Designing a minibinder for a Porphyromonas glycosyltransferase

The target, a group 2 family glycosyltransferase from an unclassified Porphyromonas (possibly just one domain): MSHQPLLAVIVPVYKVEDYLRLCVDSILSQSYSHLRVILVDDGSPDGCGAICDAYAAEDPRVVVVHKENGGQSTARNRGLDLAKDCDYITFVDSDDSIEPGIYNAAVTYLEEHREVGIVGYGINEIRAGERSIAGRRLVACSLVRRRLRRLPKVFHLSSAPLSGPRSSVLR

The starting binder, 79 residues long: QLNENWTPDAFAAPVEEEDDVYIFTIVVFARDKDGNTRTLTIDLEVPVSEEIVTIEVEGLEITIEMYKDVIEVRISIIR

The two are predicted to dock like this:
């Protein structure tokens, strides 16, 4: 059978008991089923810890870590420790939900375009309803190939004209 | 710049690592209200030593954040 890549979905969890189920349900219901859903309870003082544990009890793809509160970056790093053997990584905020079919489309694209390391996708902010209408449209999450290829400098060709402003630290 | 009629919907980025930089070619897919699509290509080089970089380009705010061996990219519209 063909290889199906393993996608790690890392969800930091802190004070989101009203949103967490909608977030996790949108992930677990994706048509792409080969997932490791890593819920990192960052010392949440509400019912989030129990919600996380309930998901792990019902779905073997869910892994829960409970840690002392340390902020989103620490929770994301802790989730990465549990994703070292995954082919792809994505971070999802626990107050966002994912449209159906996103992960299958993203993984398929990455498998068919080996030069692409990152694919971005839109999310729905649960607190703001279906879509943000406050004039800020988000392509807020990226799905990342875990291992990037290394190229020699002699192979670094500028084959396309620069179409946008060059903003970087290379100057 | 993207005008107010065009909203980014997704992006794809080839990313290559040289010794001391990441090289991005970010292709942004935008859509209008009628479903018409267009693309915008943004080329960047970012030192591997950076933890977070925020860039404003073509009416977009692009944030690149490095975690261990994973790179996160976020794109939003500037008001």
């Amino acid at each position: 059978m063909s290889h199906q890549p393993l996608l790690a979905v890392i969800v930091p969890v802190y004070k989101v008991e009203d949103y967490l189920r909608l977030c996790v349900d949108s992930i677990l219901s994706q048509s792409y089923s080969h997932l490791r859903v890593i819920l990192v309870d960052d010392g949440s003082p509400d019912g989030c810890g129990a919600i996380c544990d309930a998901y792990a009890a019902e779905d073997p793809r869910v892994v829960v870590v409970h840690k002392e509160n340390g902020g989103q970056s620490t929770a994301r790093n802790r989730g990465l420790d549990l994703a070292k053997d995954c082919d792809y990584i994505t971070f999802v905020d626990s107050d966002d939900s994912i449209e159906p079919g996103i992960y299958n489309a993203a993984v398929t694209y990455l498998e068919e375009h080996r030069e692409v390391g990152i694919v971005g996708y839109g999310i729905n902010e649960i607190r703001a309803g279906e879509r943000s209408i406050a004039g800020r449209r988000l392509v807020a999450c990226s799905l990342v190939r875990r291992r990037l290829r290394r190229l020699p400098k002699v192979f670094h060709l500028s084959s396309a004209p620069l179409s946008g402003p060059r903003s970087s630290v290379l100057r | 710049q993207l005008n107010e009629n065009w909203t980014p919907d997704a992006f794809a980025a080839p990313v290559e690592e040289e010794d001391d930089v990441y090289i991005f070619t970010i292709v942004v897919f935008a859509r209008d209200k009628d479903g018409n699509t267009r693309t915008l290509t943004i080329d960047l080089e970012v030192p591997v030593s950076e933890e977070i970089v925020t860039i404003e380009v073509e009416g977009l705010e692009i944030t690149i954040e490095m975690y261990k061996d994973v790179i996160e990219v976020r794109i939003s519209i500037i008001r």

The site combines a helical patch around the target's Arg76, Asn77 and Leu80, strand residues including Phe91 and Gly117 to Gly120, and loops bearing Arg146 and Leu148. The binder meets it mainly with its first strand and with residues 67 to 75, which run into its sixth strand.

All structures and effects here come from a prediction model and may not reflect real binding. Each candidate makes replacements in the parent sequence, the best binder so far, and is compared with it.

The first candidate is Lys68→Tyr/Ile75→Val. Lys68 rests on the target's Asn77 and forms a salt bridge with its Asp81, while Ile75 makes a backbone hydrogen bond to the target's Val139. The predicted interface is worse than the parent's. Tyr68 keeps Asn77 but loses the salt bridge, and Val75 only grazes the target's Leu138 as the binder shifts. These losses may add up, but their shares cannot be separated.

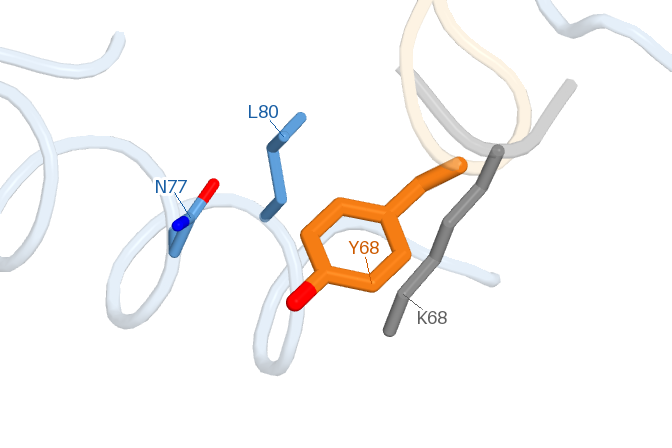
Lys68→Tyr near the target's Asn77 and Leu80, with the old side chain gray, the new one orange and target residues blue. In every panel, a dashed line is a polar contact in that particular model; the text goes by what most predictions agree on, which may be fewer bonds.

Next comes Val15→Asn/Ile77→Met. Val15, in the first strand, sits against the target's Ile118 and Leu148, and Ile77 brushes its Arg136. For predicted binding, the pair is highly detrimental. The model cannot place this binder reliably. A polar amide probably suits those two greasy neighbors poorly, though Met77 may contribute.

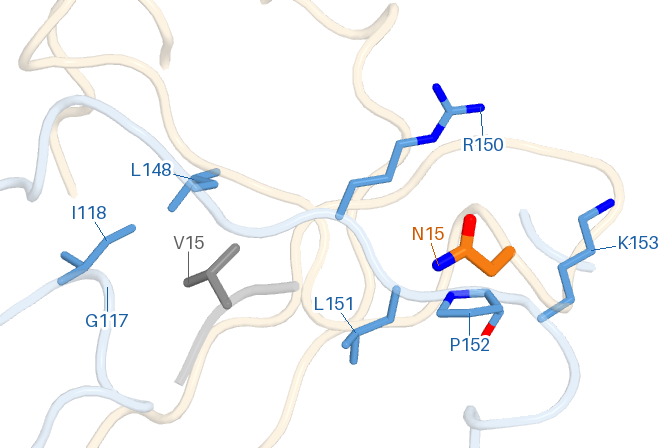
Val15→Asn overlaid on the parent's pose, near the target's Ile118, Leu148 and Leu151.

Asp19→Tyr/Asp69→Glu changes two loop residues. Asp19 lightly touches the target's Arg150 and Lys153, and Asp69 forms a salt bridge with its Arg146. This binder is predicted to be a much weaker hit than the parent. No dependable pose emerges. Glutamate keeps the charge but may be too long for the bridge, and Tyr19 removes an acid beside a basic patch.

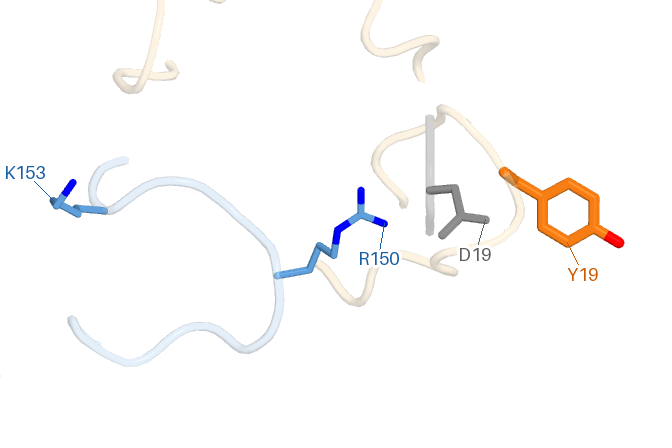
Asp19→Tyr beside the target's Arg150 and Lys153.

In Ala12→Phe/Arg79→Glu, the first-strand alanine lies against the target's Tyr109, and the terminal arginine skims its Arg136. Modelled binding is weaker. Phe12 keeps Tyr109 and adds the target's Val119, while Glu79 finds no lasting partner. The binder's Pro14 loses the target's Glu115 and Val116, so the large ring may be nudging the strand out of place.

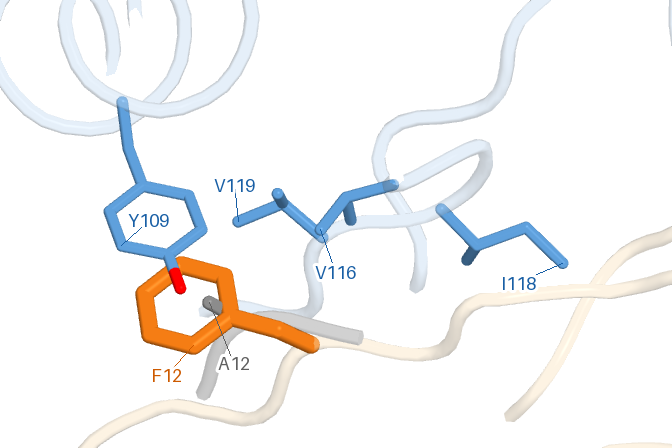
Ala12→Phe among the target's Tyr109, Val116, Ile118 and Val119.

Val15→Met/Glu18→Leu alters the valine on the target's Ile118 and Leu148, along with a glutamate at the edge of its Lys153. The target is expected to be bound far less well than by the parent. The binder's placement becomes uncertain. Since methionine is nonpolar, position 15 may need valine's compact, strand-friendly shape as well as its greasiness, although neither replacement there comes alone.

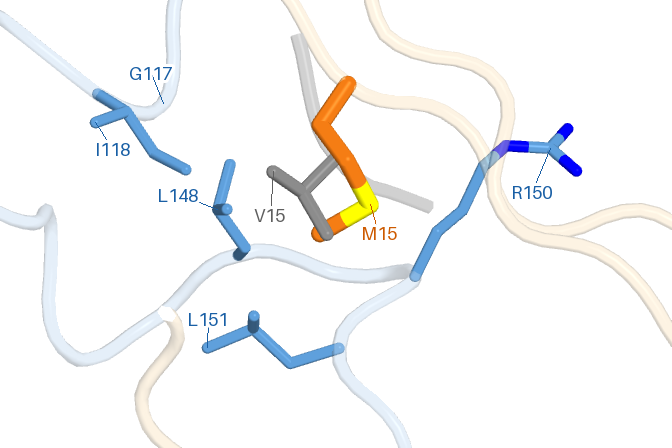
Val15→Met near the target's Ile118, Leu148 and Leu151.

Pro8→Thr/Ala13→Leu falls within the first strand. Pro8 leans on the target's Val139, and Ala13 pairs through backbone hydrogen bonds with its Gly117 and Ile118. The computed interface is far worse than the parent's, with no well-defined pose. Backbone pairing needs a close approach, which a side chain larger than alanine's could obstruct.

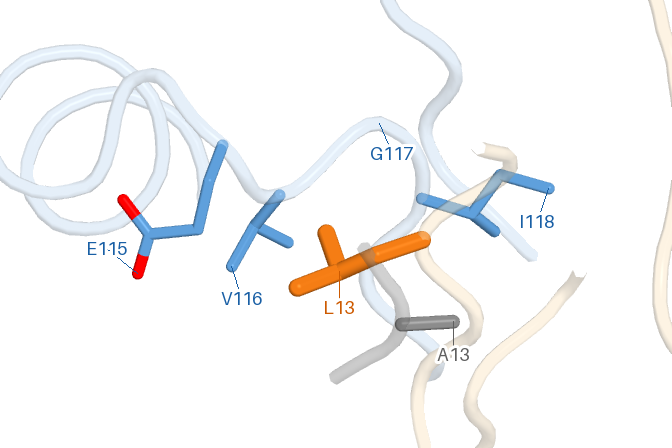
Ala13→Leu overlaid on the parent's pose, beside the target's Glu115 to Ile118.

With Phe24→Met/Val73→Asn, both old residues meet the target's Ile118, Phe24 only faintly. Val73, in the sixth strand, also hydrogen-bonds through its backbone to the target's Ser142. The predicted effect on binding is severely detrimental, and the model settles on no trustworthy arrangement. Asparagine favors strands less than valine does, and losing Phe24 might also disturb the binder's fold.

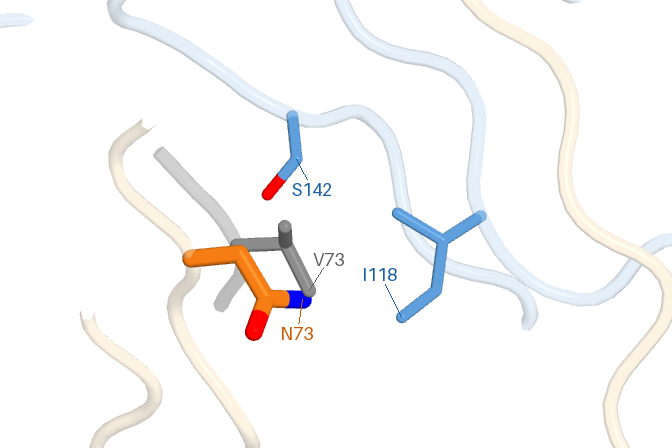
Val73→Asn overlaid on the parent's pose, with the target's Ile118 and Ser142.

Pro14→Lys/Lys68→Tyr combines a first-strand position touching the target's Glu115 and Val116 with the loop lysine that contacts its Asn77 and Asp81. This binder is a stronger predicted hit and becomes the parent sequence. Lys14 stays against Glu115, an agreeable charge match, and Tyr68 now spreads across the target's Asn77, Leu80 and Leu157. The same tyrosine appeared in the weaker first candidate, so its companion replacement evidently matters.

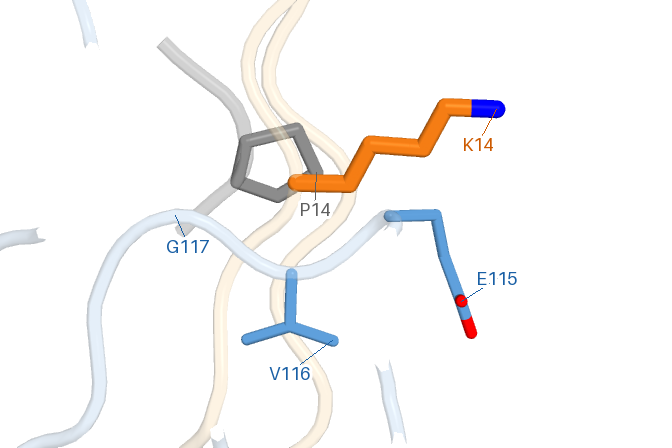
Pro14→Lys beside the target's Glu115, Val116 and Gly117.

Next is Glu51→Asp/Ile75→Pro. Glu51 has no regular target partner, while Ile75 now rests on the target's Leu138 and bonds to the backbone of its Val139. Predicted binding is about the same, so the parent stays. Proline has no backbone NH to donate, and the bond disappears. However, Pro75 and the binder's Ile77 reach the target's Ile123, and other new contacts form with its Ile126, perhaps compensating.

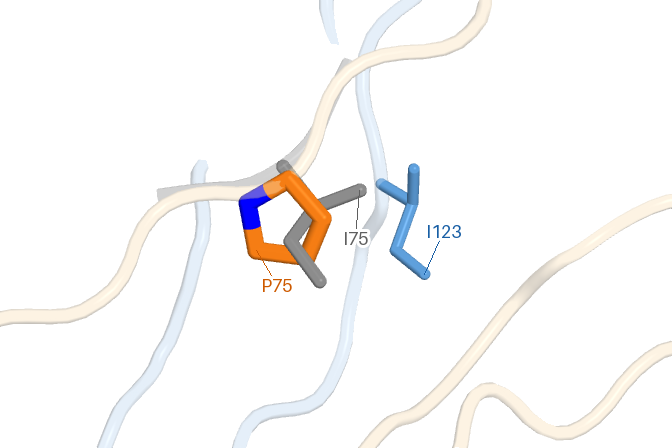
Ile75→Pro near the target's Ile123, with the parent overlaid on the new pose.

Glu50→Arg/Glu72→Ile pairs a loop residue lacking stable target contacts with a sixth-strand glutamate that forms a salt bridge to the target's Arg76. The target is predicted to be bound much more poorly. Ile72 lies against the target's Phe91, and Arg50 finds no partner. Losing the charge pair is the likeliest explanation, since nonpolar packing cannot balance an arginine's charge.

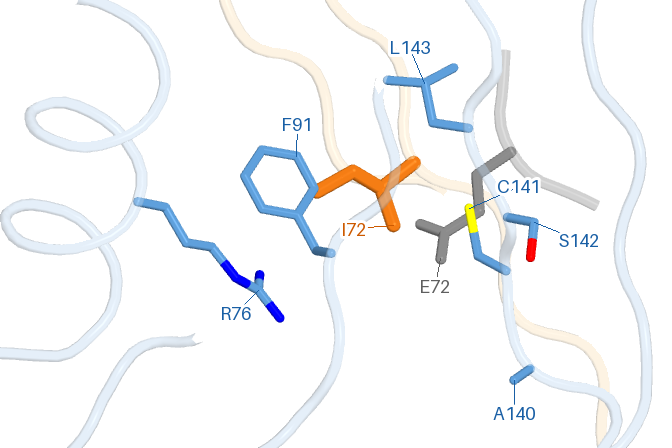
Glu72→Ile near the target's Arg76, Phe91 and Ser142.

Phe11→Glu/Phe29→Leu replaces two aromatic residues. Phe11 covers the target's Ile118, Val119 and Gly120 and pairs with the Gly120 backbone, while Phe29, in the second strand, meets its Tyr109. The modelled interface is far poorer than the parent's, and no convincing pose remains. Putting a charge on that nonpolar strand surface is probably costly, and Leu29 gives up a ring as well.

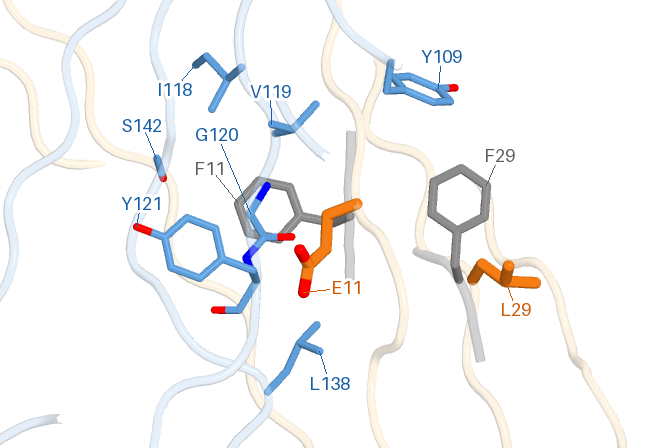
Phe11→Glu and Phe29→Leu overlaid on the parent's pose, near the target's Tyr109 and Ile118 to Tyr121.

In Glu45→Tyr/Val73→Asn, the third-strand glutamate holds no consistent contact, and the valine makes its backbone bond to the target's Ser142. The pair is detrimental to predicted binding. The binder docks differently, with Tyr45 unengaged and Asn73 only brushing the target's Leu80, Ile89 and Arg146. This second setback with Asn73 suggests that the side chain matters even when the bond belongs to the backbone.

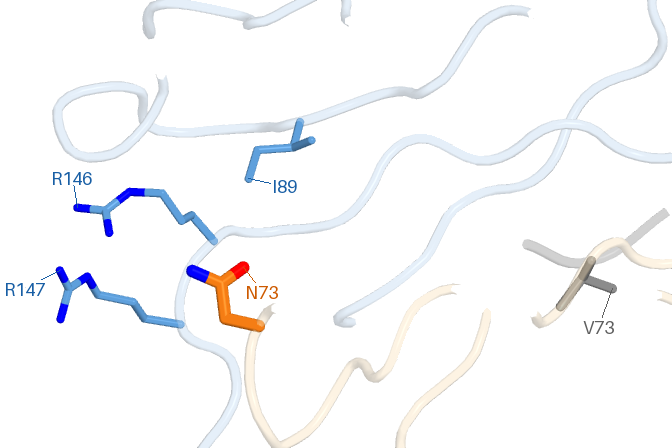
Val73→Asn near the target's Ile89, Arg146 and Arg147, with the parent overlaid on the new pose.

Val48→Ala/Glu50→Gln changes a loop where Val48 grazes the target's Phe155 and Glu50 has no fixed partner. The model rates this binder a comparable hit, and the parent is kept. Neither new residue engages the target consistently, so the loop seems to contribute little directly.

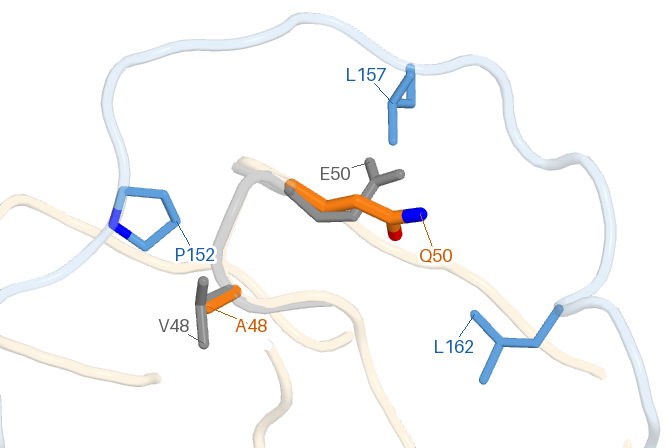
Val48→Ala and Glu50→Gln with the target's Pro152, Leu157 and Leu162.

Val46→Trp/Met66→Gln alters the third and fifth strands, at positions without sustained target contact. Expected binding is essentially unchanged, and neither replacement is kept. Both new residues remain unengaged, and a shift in pose trades a few contacts elsewhere. A large ring apparently offers little without a surface to settle on.

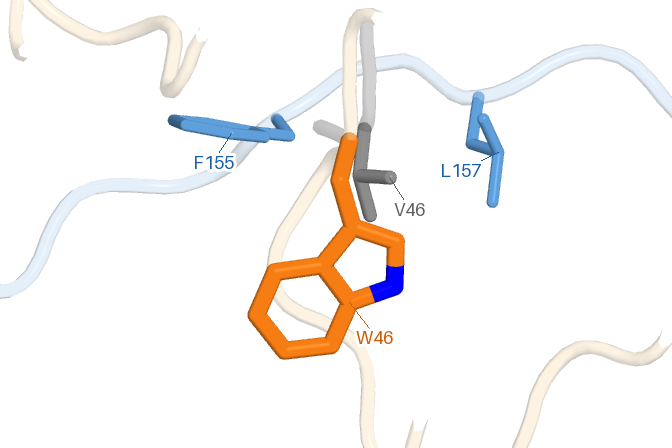
Val46→Trp with the target's Phe155 and Leu157, the parent overlaid on the new pose.

Ala13→Asn/Ile55→Val changes the alanine paired with the target's Gly117 and Ile118, plus a fourth-strand isoleucine with no regular contact. The target should be bound far worse, according to the model, which finds no reliable pose. Both nonpolar leucine and polar asparagine at position 13 now accompany large setbacks, pointing to size as the likely problem.

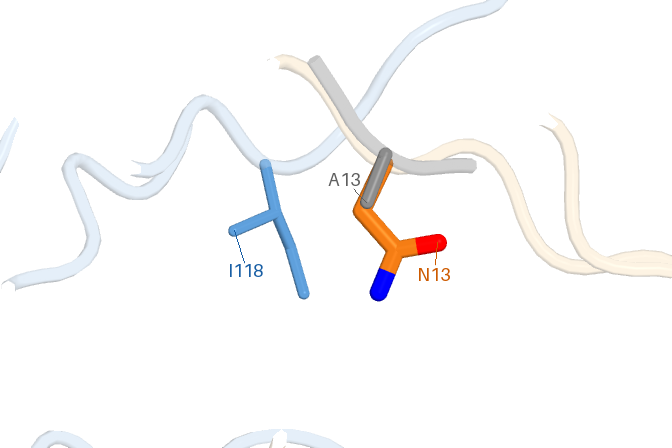
Ala13→Asn beside the target's Ile118.

Val53→Ala/Met66→Lys involves the fourth and fifth strands, where neither old residue holds on to the target. The predicted interface is better, and this becomes the parent sequence. Ala53 stays out of contact, but Lys66 reaches the target's Phe155, and the binder's Tyr67 regains packing against the target's Arg76. Lysine's long, charged chain can suit an aromatic face, which glutamine did not engage, though Ala53 may share the credit.

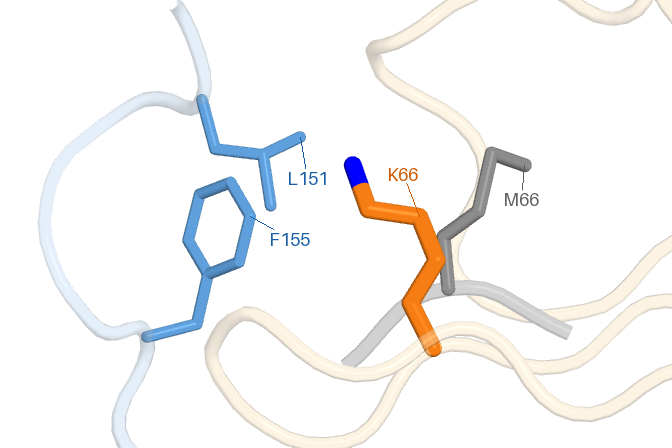
Met66→Lys near the target's Leu151 and Phe155.

In Tyr22→Ile/Glu50→Asp, neither the second-strand tyrosine nor the loop glutamate has a persistent target partner. The pair is neutral for predicted binding and is left behind. The new residues make no lasting contacts either. With both glutamine and aspartate tolerated at position 50, Ile72 looks the more likely cause of the large drop seen with Arg50.

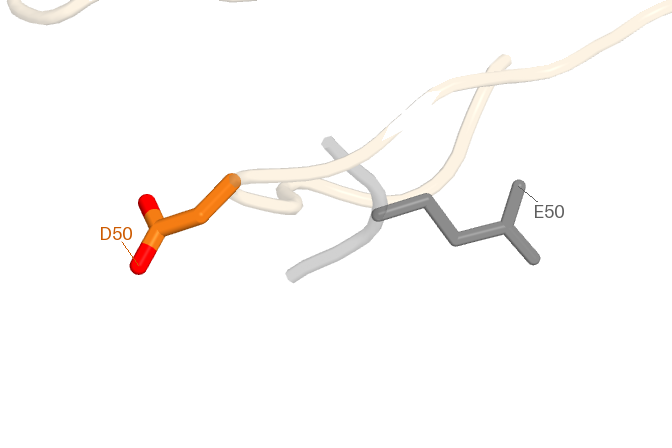
Glu50→Asp, with the parent overlaid on the new pose and no target residue close enough to draw.

Pro8→Val/Ile71→Leu changes a proline that by now has no stable contact and a sixth-strand isoleucine resting on the target's Ile118. This binder is predicted to be a stronger hit, and both replacements are kept. Val8 remains unengaged, while Leu71 lies against the target's Leu148 instead. Leucine's different branching may fit this nonpolar patch better, though valine could also help the first strand.

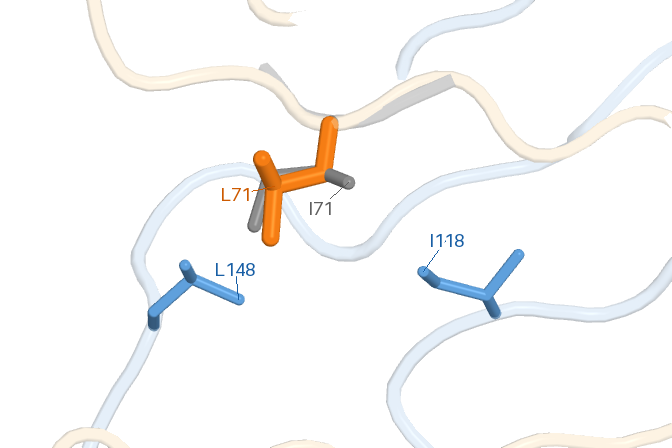
Ile71→Leu with the target's Ile118 and Leu148, the parent overlaid on the new pose.

That candidate is the best overall, carrying Pro8→Val/Pro14→Lys/Val53→Ala/Met66→Lys/Lys68→Tyr/Ile71→Leu. Its predicted binding is far better than the starting binder's, and the model is confident in its interface.

The final sequence: QLNENWTVDAFAAKVEEEDDVYIFTIVVFARDKDGNTRTLTIDLEVPVSEEIATIEVEGLEITIEKYYDVLEVRISIIR

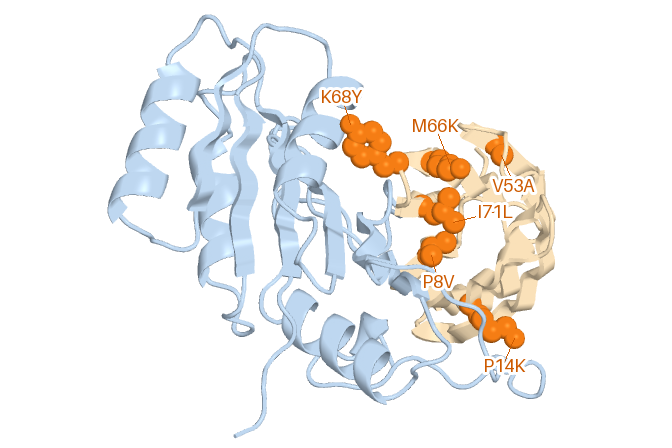
The final complex, with the target pale blue, the binder pale orange and side chains that differ from the start as orange spheres.

The predictions favor a binder whose first strand pairs closely with the target's Gly117 to Gly120. That suggests an aromatic Phe11, small alanines at 12 and 13, and a compact, nonpolar Val15 against the target's Leu148. Lysine at 14 suits the neighboring target residue Glu115.

On the other stretch, the favored binder lays Tyr67 and Tyr68 over the target's helix and uses nonpolar Val70, Leu71 and Val73 against its Ile89, Leu148 and Ile118, respectively. The acids Asp69 and Glu72 answer the target's Arg146 and Arg76. Lys66 belongs to an improved candidate, but its Phe155 contact is not among the main ones in the final model.

Because replacements come in pairs, these preferences are inferences. The predictions argue against enlarging positions 12 and 13, putting polar residues at 11, 15 or 73, lengthening 15 or 69, and removing the acid at 72. The binder's loop around positions 48 to 51 appears to leave more freedom.